Side-chain changes in a minibinder against a putative bacterial Se/S carrier protein

The target is a bacterial protein annotated as containing a putative Se/S carrier protein-like domain, and the sequence used may be just one domain of it: MNDVILFYSTNVALKMEKLVKAGGITAKLIPAPRHLSSDCTFALRFDRRRRAAVERILHNNEIEHAGIHPLDRF

The starting design is a 94-residue minibinder: SSKSDDDVDIDNLLSLFDIAREYYREVKRKFERGEDEDLEIDIDEFRRYIRALKQMITDYEAATGGKPSGEDAAKVADIKRFIREAEADLAKLD

Modelled complex:
Amino acid sequence: MNDVILFYSTNVALKMEKLVKAGGITAKLIPAPRHLSSDCTFALRFDRRRRAAVERILHNNEIEHAGIHPLDRF
Amino acid sequence: SSKSDDDVDIDNLLSLFDIAREYYREVKRKFERGEDEDLEIDIDEFRRYIRALKQMITDYEAATGGKPSGEDAAKVADIKRFIREAEADLAKLD
Repeated sequence: MNDVILFYSTNVALKMEKLVKAGGITAKLIPAPRHLSSDCTFALRFDRRRRAAVERILHNNEIEHAGIHPLDRF
Repeated sequence: SSKSDDDVDIDNLLSLFDIAREYYREVKRKFERGEDEDLEIDIDEFRRYIRALKQMITDYEAATGGKPSGEDAAKVADIKRFIREAEADLAKLD
């Protein structure tokens, strides 16, 4: 089961992808799902079981994001 | 609370370039194998990578005030060439 983090810019999404992978978390940069955002930005997909670790990385690095959403139905 | 580093740097641009190239190779591989069932979706997603690359190049050039170094300028030129070639290939599929 997966969650996605939405980002305001591609550069921030790429920065977060590097940080998450450096922490040993499997993640994939994907175009933001259309039902979650119309801004044509990127999202970072990760295993929901790692959400606490991902949220810690966001906080520790002060990464601005546009929300975290489940992706398990689509 | 220091300002977050939102500046485009060359390493981030190269990272997106690597991702876009791998996606493009996979789309081409599927097409060559006749696995083009979702081709319109694959092309739409690939164009989102291209759009992002173009925007990041624009931001990078704005942030650096022009030409930072010859090495970095050559890397940006390679990405621009990839974009032109990929767009030409996509136009043939229309």

The site on the target combines helical residues (T10, N11, L14, K15, E17, K18, L19 and R34), strand residues (L29, I30, P31 and F42) and loop residues (A32 and S38 to T41). The starting binder meets it with an N-terminal loop and its first two helices. All structures and binding outcomes here are predictions, unsupported by experimental measurement. Each trial adds mutations to the current lead, initially the starting design, and is compared with it.

Trial 1 combines V8S, N12E, L16F and D44Y. The binder's V8 grazes target N11, its N12 hydrogen-bonds to target N11 and K18 and rests against L14, its L16 touches target T10, and its D44 forms a salt bridge with target R34. The predicted effect on binding is detrimental. The variant has no reliable pose, so its contacts cannot be read. Added aromatic bulk and the removal of a charge partner for R34 are both possible causes.

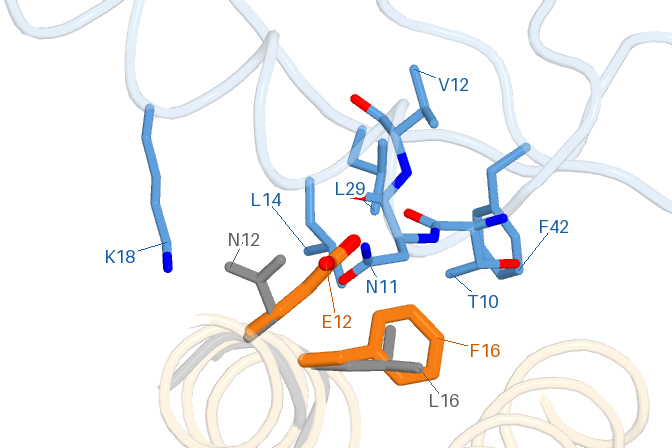
N12E and L16F laid onto the earlier pose near target T10, N11, L14, K18 and F42, with old side chains in gray, new ones in orange and target residues in blue. The close-ups each come from a single predicted structure, whose polar contacts are dashed; the description keeps to bonds found in a majority of the models.

Trial 2 makes D6Q, N12S, D44A and A52Y. Binder D6 has a backbone hydrogen bond to target N11, N12 and D44 engage the target as above, and A52 lies against target F42. These mutations are expected to make the binder bind worse, and no convincing complex emerges. Tyrosine may crowd the space that alanine occupies, while serine and alanine may be too short to maintain the polar contacts at 12 and 44.

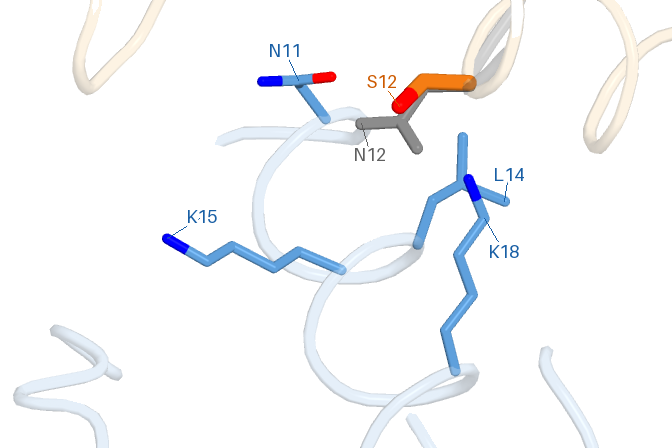
N12S laid onto the earlier pose beside target N11, L14, K15 and K18.

Trial 3 pairs I19V with R48N. On the binder's first helix, I19 contacts target L29. On its second, R48 lies against target P31 and hydrogen-bonds to the backbone of A32, close to the like-charged R34. The variant is predicted to bind the target worse, and its placement is uncertain. Both side chains become shorter, and the lost reach may outweigh any relief of charge repulsion.

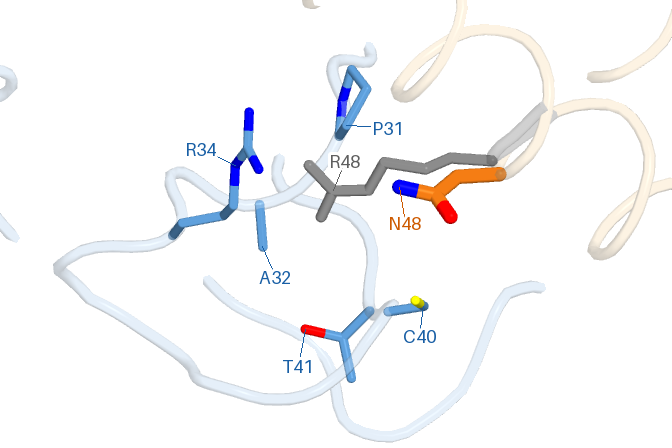
R48N among target P31, A32, R34 and T41.

Trial 4 introduces S15T and R48K. Binder S15 only brushes target L14 and K18, while R48 has the contacts just described. The model suggests that affinity is lower than before and offers no dependable pose. Lysine keeps the charge but lacks arginine's flat, hydrogen-bonding guanidinium group. That could matter, though so could threonine's extra methyl group.

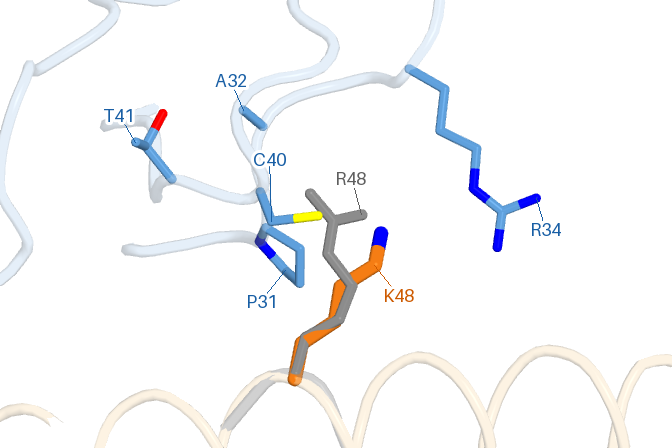
R48K laid onto the earlier pose near target P31, A32, R34 and T41.

Trial 5 tests I19M and R48G, replacing the binder residues that meet target L29 and the P31–A32 segment. The computed effect on binding is unfavorable, again without a well-defined complex. Glycine removes every side-chain contact at 48 and tends to destabilize helices, and flexible methionine may fit differently from isoleucine.

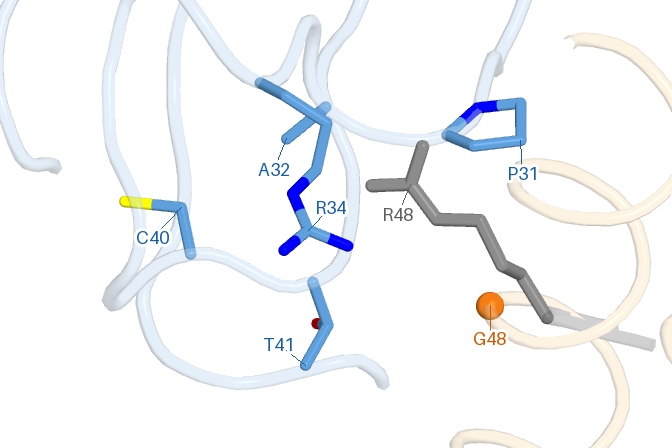
R48G beside target P31, A32, R34 and T41.

Trial 6 changes the same two contacts with I19V and R48L. The pair is predicted to weaken binding, and the variant cannot be placed with confidence. Leucine suits a helix and could cover target P31, but its side chain cannot hydrogen-bond to A32. Since I19V also appears in trial 3, it could equally be the cause. The starting design remains the current lead.

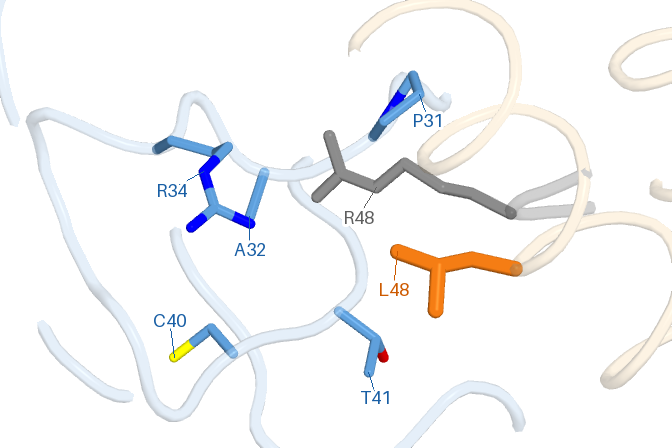
R48L next to target P31, A32, R34 and T41.

Trial 7 makes E32D and Y49M. Binder E32 has no persistent contact with the target, whereas Y49, on the second helix, sits against target P31 and F42. This variant is predicted to bind better and becomes the current lead, carrying both mutations forward. D32 stays clear of the target, and M49 keeps the tyrosine's partners. A flexible, nonpolar chain may settle more easily against these two rings, although the unchanged contacts do not themselves explain the gain.

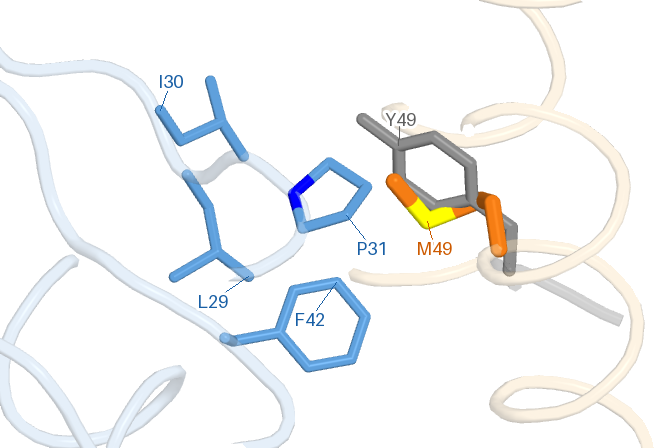
Y49M with target L29, I30, P31 and F42.

Trial 8 introduces N12W and R48W. In the current lead, binder N12 touches target L14 and hydrogen-bonds to K18, while R48 bonds to the target's A32 backbone and lies against R34. The model suggests that affinity falls far below its previous level. No credible pose remains, perhaps because large, rigid indole rings cannot reproduce these polar contacts in the available space.

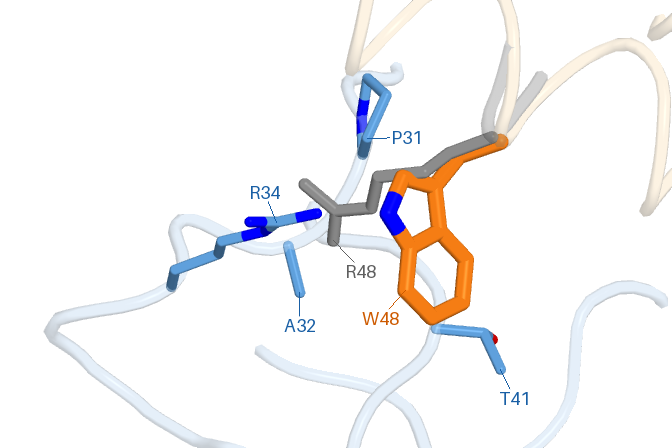
R48W laid onto the earlier pose near target P31, A32, R34 and T41.

Trial 9 combines D6E and D44H. Both binder aspartates form salt bridges in the current lead, D6 with target K15 and D44 with target R34. The predicted effect is strongly detrimental, and the binding arrangement is unresolved. Histidine, being mostly neutral, is a poor substitute opposite arginine. Glutamate preserves the charge at 6, but its extra length may misplace it.

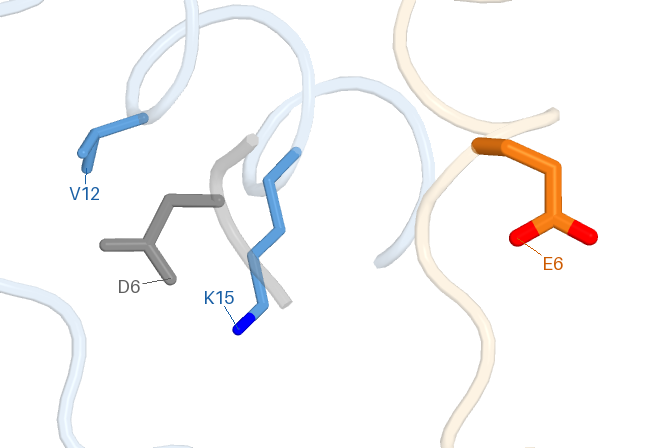
D6E laid onto the earlier pose beside target V12 and K15.

Trial 10 pairs D6E with L16E, altering the partner of target K15 and a binder leucine that now rests on target F42. These changes are expected to make binding much worse, and they yield no trustworthy pose. Burying a carboxylate against phenylalanine would be costly, which makes L16E a natural suspect. D6E, however, is common to this trial and the previous one and cannot be excluded.

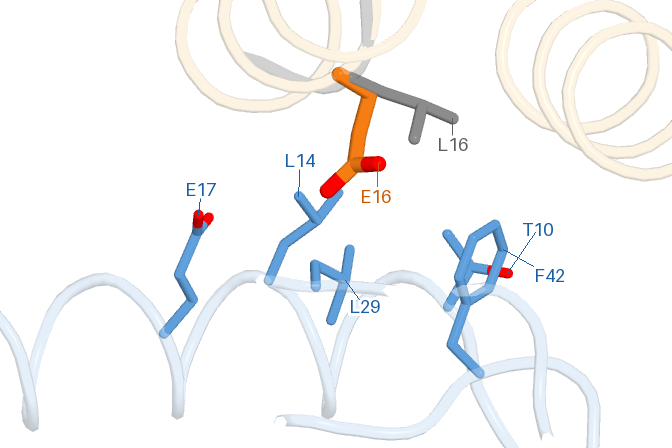
L16E laid onto the earlier pose among target T10, L14, E17, L29 and F42.

Trial 11 makes D6M, N12R, Y23Q and D44W. Binder D6, N12 and D44 face the target's basic K15, K18 and R34, respectively, and Y23 lies on target P31. The variant is predicted to bind far worse, with no settled placement. Removing acids and putting arginine near K18 probably spoils the charge match, and the aromatic cover for P31 is removed as well.

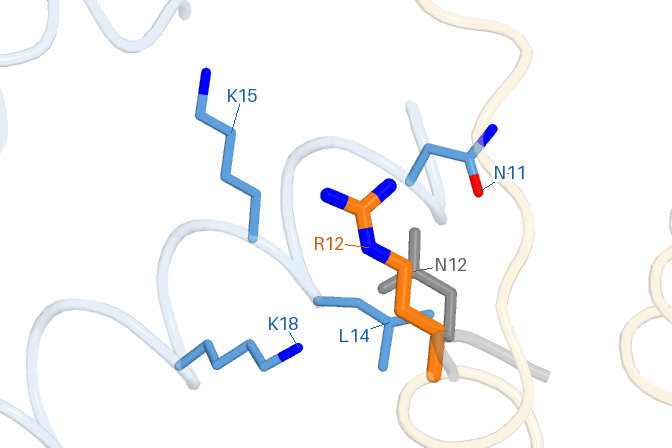
N12R near target N11, L14, K15 and K18.

Trial 12 tests D5E and D11A. Binder D5, in the N-terminal loop, makes no lasting contact, and D11 lightly touches target K18. The model suggests lower affinity than before. Neither new residue engages the target consistently, so the contacts explain little. Losing a negative charge near K18 may contribute.

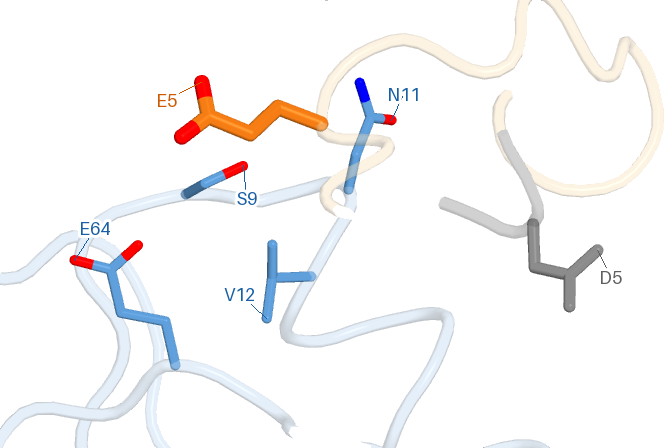
D5E, with the old binder laid onto the new pose, near target S9, N11, V12 and E64.

Trial 13 combines D5L, L16I, E45Q and E71A. Binder D5 and E71, the latter on the third helix, have no regular target contacts, while L16 touches target F42 and E45 touches target P31. The predicted effect is strongly favorable, and all four mutations enter the current lead. The pose shifts. L5 now lies against target K18, I16 reaches target T10 and L14 as well as F42, and Q45 hydrogen-bonds to the target backbone at A32 and T41. A71 remains out of contact.

The shift also brings binder I19 onto target P31 and F42. Binder D44 loses its salt bridge to target R34, and R48 loses both its bond to A32 and its like-charge proximity to R34, which binder K30 now approaches instead. Broader nonpolar packing and glutamine's ability to donate hydrogen bonds plausibly outweigh the losses, but no single mutation can be credited.

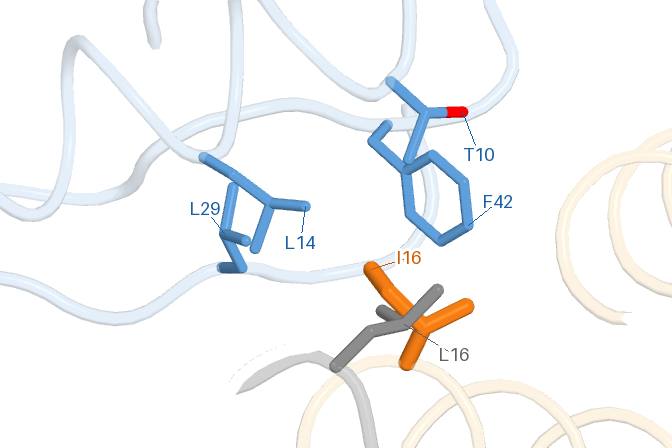
L16I among target T10, L14, L29 and F42.

Trial 14 makes L5H and A52L. Binder L5 rests on target K18, and A52 now sits against target T10. The mutations are expected to make the binder bind much worse. H5 has no stable contact, and although L52 touches both T10 and F42, binder I16 loses T10 and Q45 loses its backbone hydrogen bonds. A new bond from binder S15 to target E17 does not appear to compensate. The larger residue at 52 may wedge the surfaces apart, while histidine gives up leucine's packing.

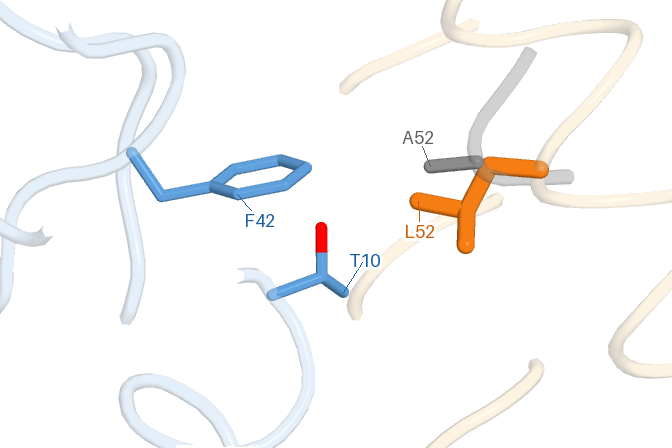
A52L beside target T10 and F42.

Trial 15 introduces N12D and I41E. Binder N12 touches target L14 and hydrogen-bonds to K18, and I41 lies along target R34. The variant is predicted to bind better and becomes the current lead with both mutations. D12 keeps the L14 contact and forms a salt bridge with K18. E41 still lies along R34, adding an opposite charge without a modelled salt bridge. Aspartate probably suits position 12 because it adds charge while retaining asparagine's size, unlike the glutamate, serine, tryptophan and arginine tried earlier, all alongside other changes.

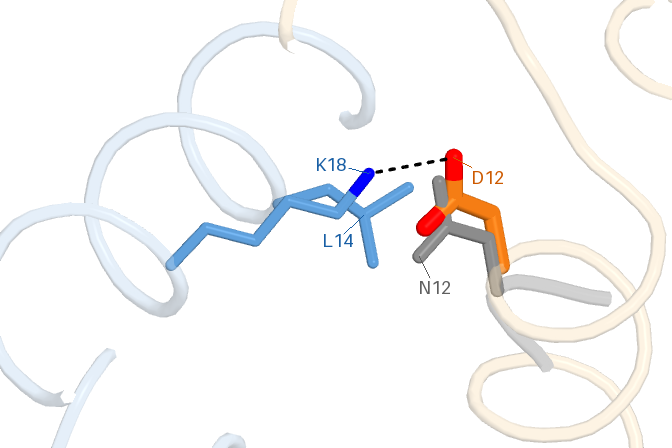
N12D with target L14 and K18.

Trial 16 pairs M56L with D59Q, both on the binder's second helix. M56 contacts target L14, and D59 skims target N11. The model suggests higher affinity than before, and both mutations are kept. L56 preserves the L14 contact, and Q59 hydrogen-bonds to N11. Elsewhere, binder Q45 gains a hydrogen bond to target R34 as binder D38 loses a salt bridge to it. Glutamine's longer reach and leucine's lower flexibility may each help.

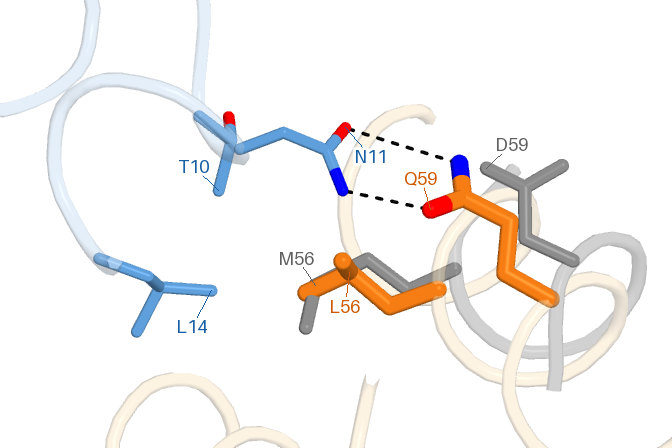
M56L and D59Q near target T10, N11 and L14.

The best design overall is this last variant, which carries D5L, N12D, L16I, E32D, I41E, E45Q, Y49M, M56L, D59Q and E71A. It has a confidently modelled interface and is predicted to bind far better than the starting design.

Its sequence is: SSKSLDDVDIDDLLSIFDIAREYYREVKRKFDRGEDEDLEEDIDQFRRMIRALKQLITQYEAATGGKPSGADAAKVADIKRFIREAEADLAKLD

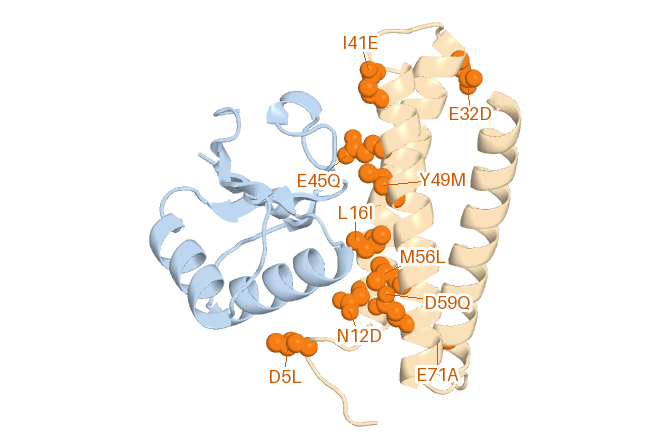
The whole final complex, with the target in pale blue, the binder in pale orange and the side chains that differ from the start as orange spheres.

The predictions favor a closely fitted nonpolar center against target T10, L14, L29, P31 and F42. The binder supplies it with isoleucines at 16 and 19, methionine at 49, leucine at 56 and a small alanine at 52, with Y23 covering P31 and L5 reaching target K18 and L19. Around this center, they favor acids facing the target's basic residues: binder D6 at K15, D12 at K18, and E41 and D42 at R34. Hydrogen-bonding side chains complete the interface, with binder Q45 reaching target R34 and the backbone of A32 and T41, R48 reaching T41, and Q59 reaching N11.

The predictions disfavor variants with bulk at binder position 52, a charge or an aromatic ring at 16, a large or positive residue at 12, or a replacement for D6, I19 or R48. Variants replacing D44 also fare poorly, though its salt bridge is absent from the final pose. Because every trial changes several residues together, these preferences are inferences from combinations rather than established effects of single mutations.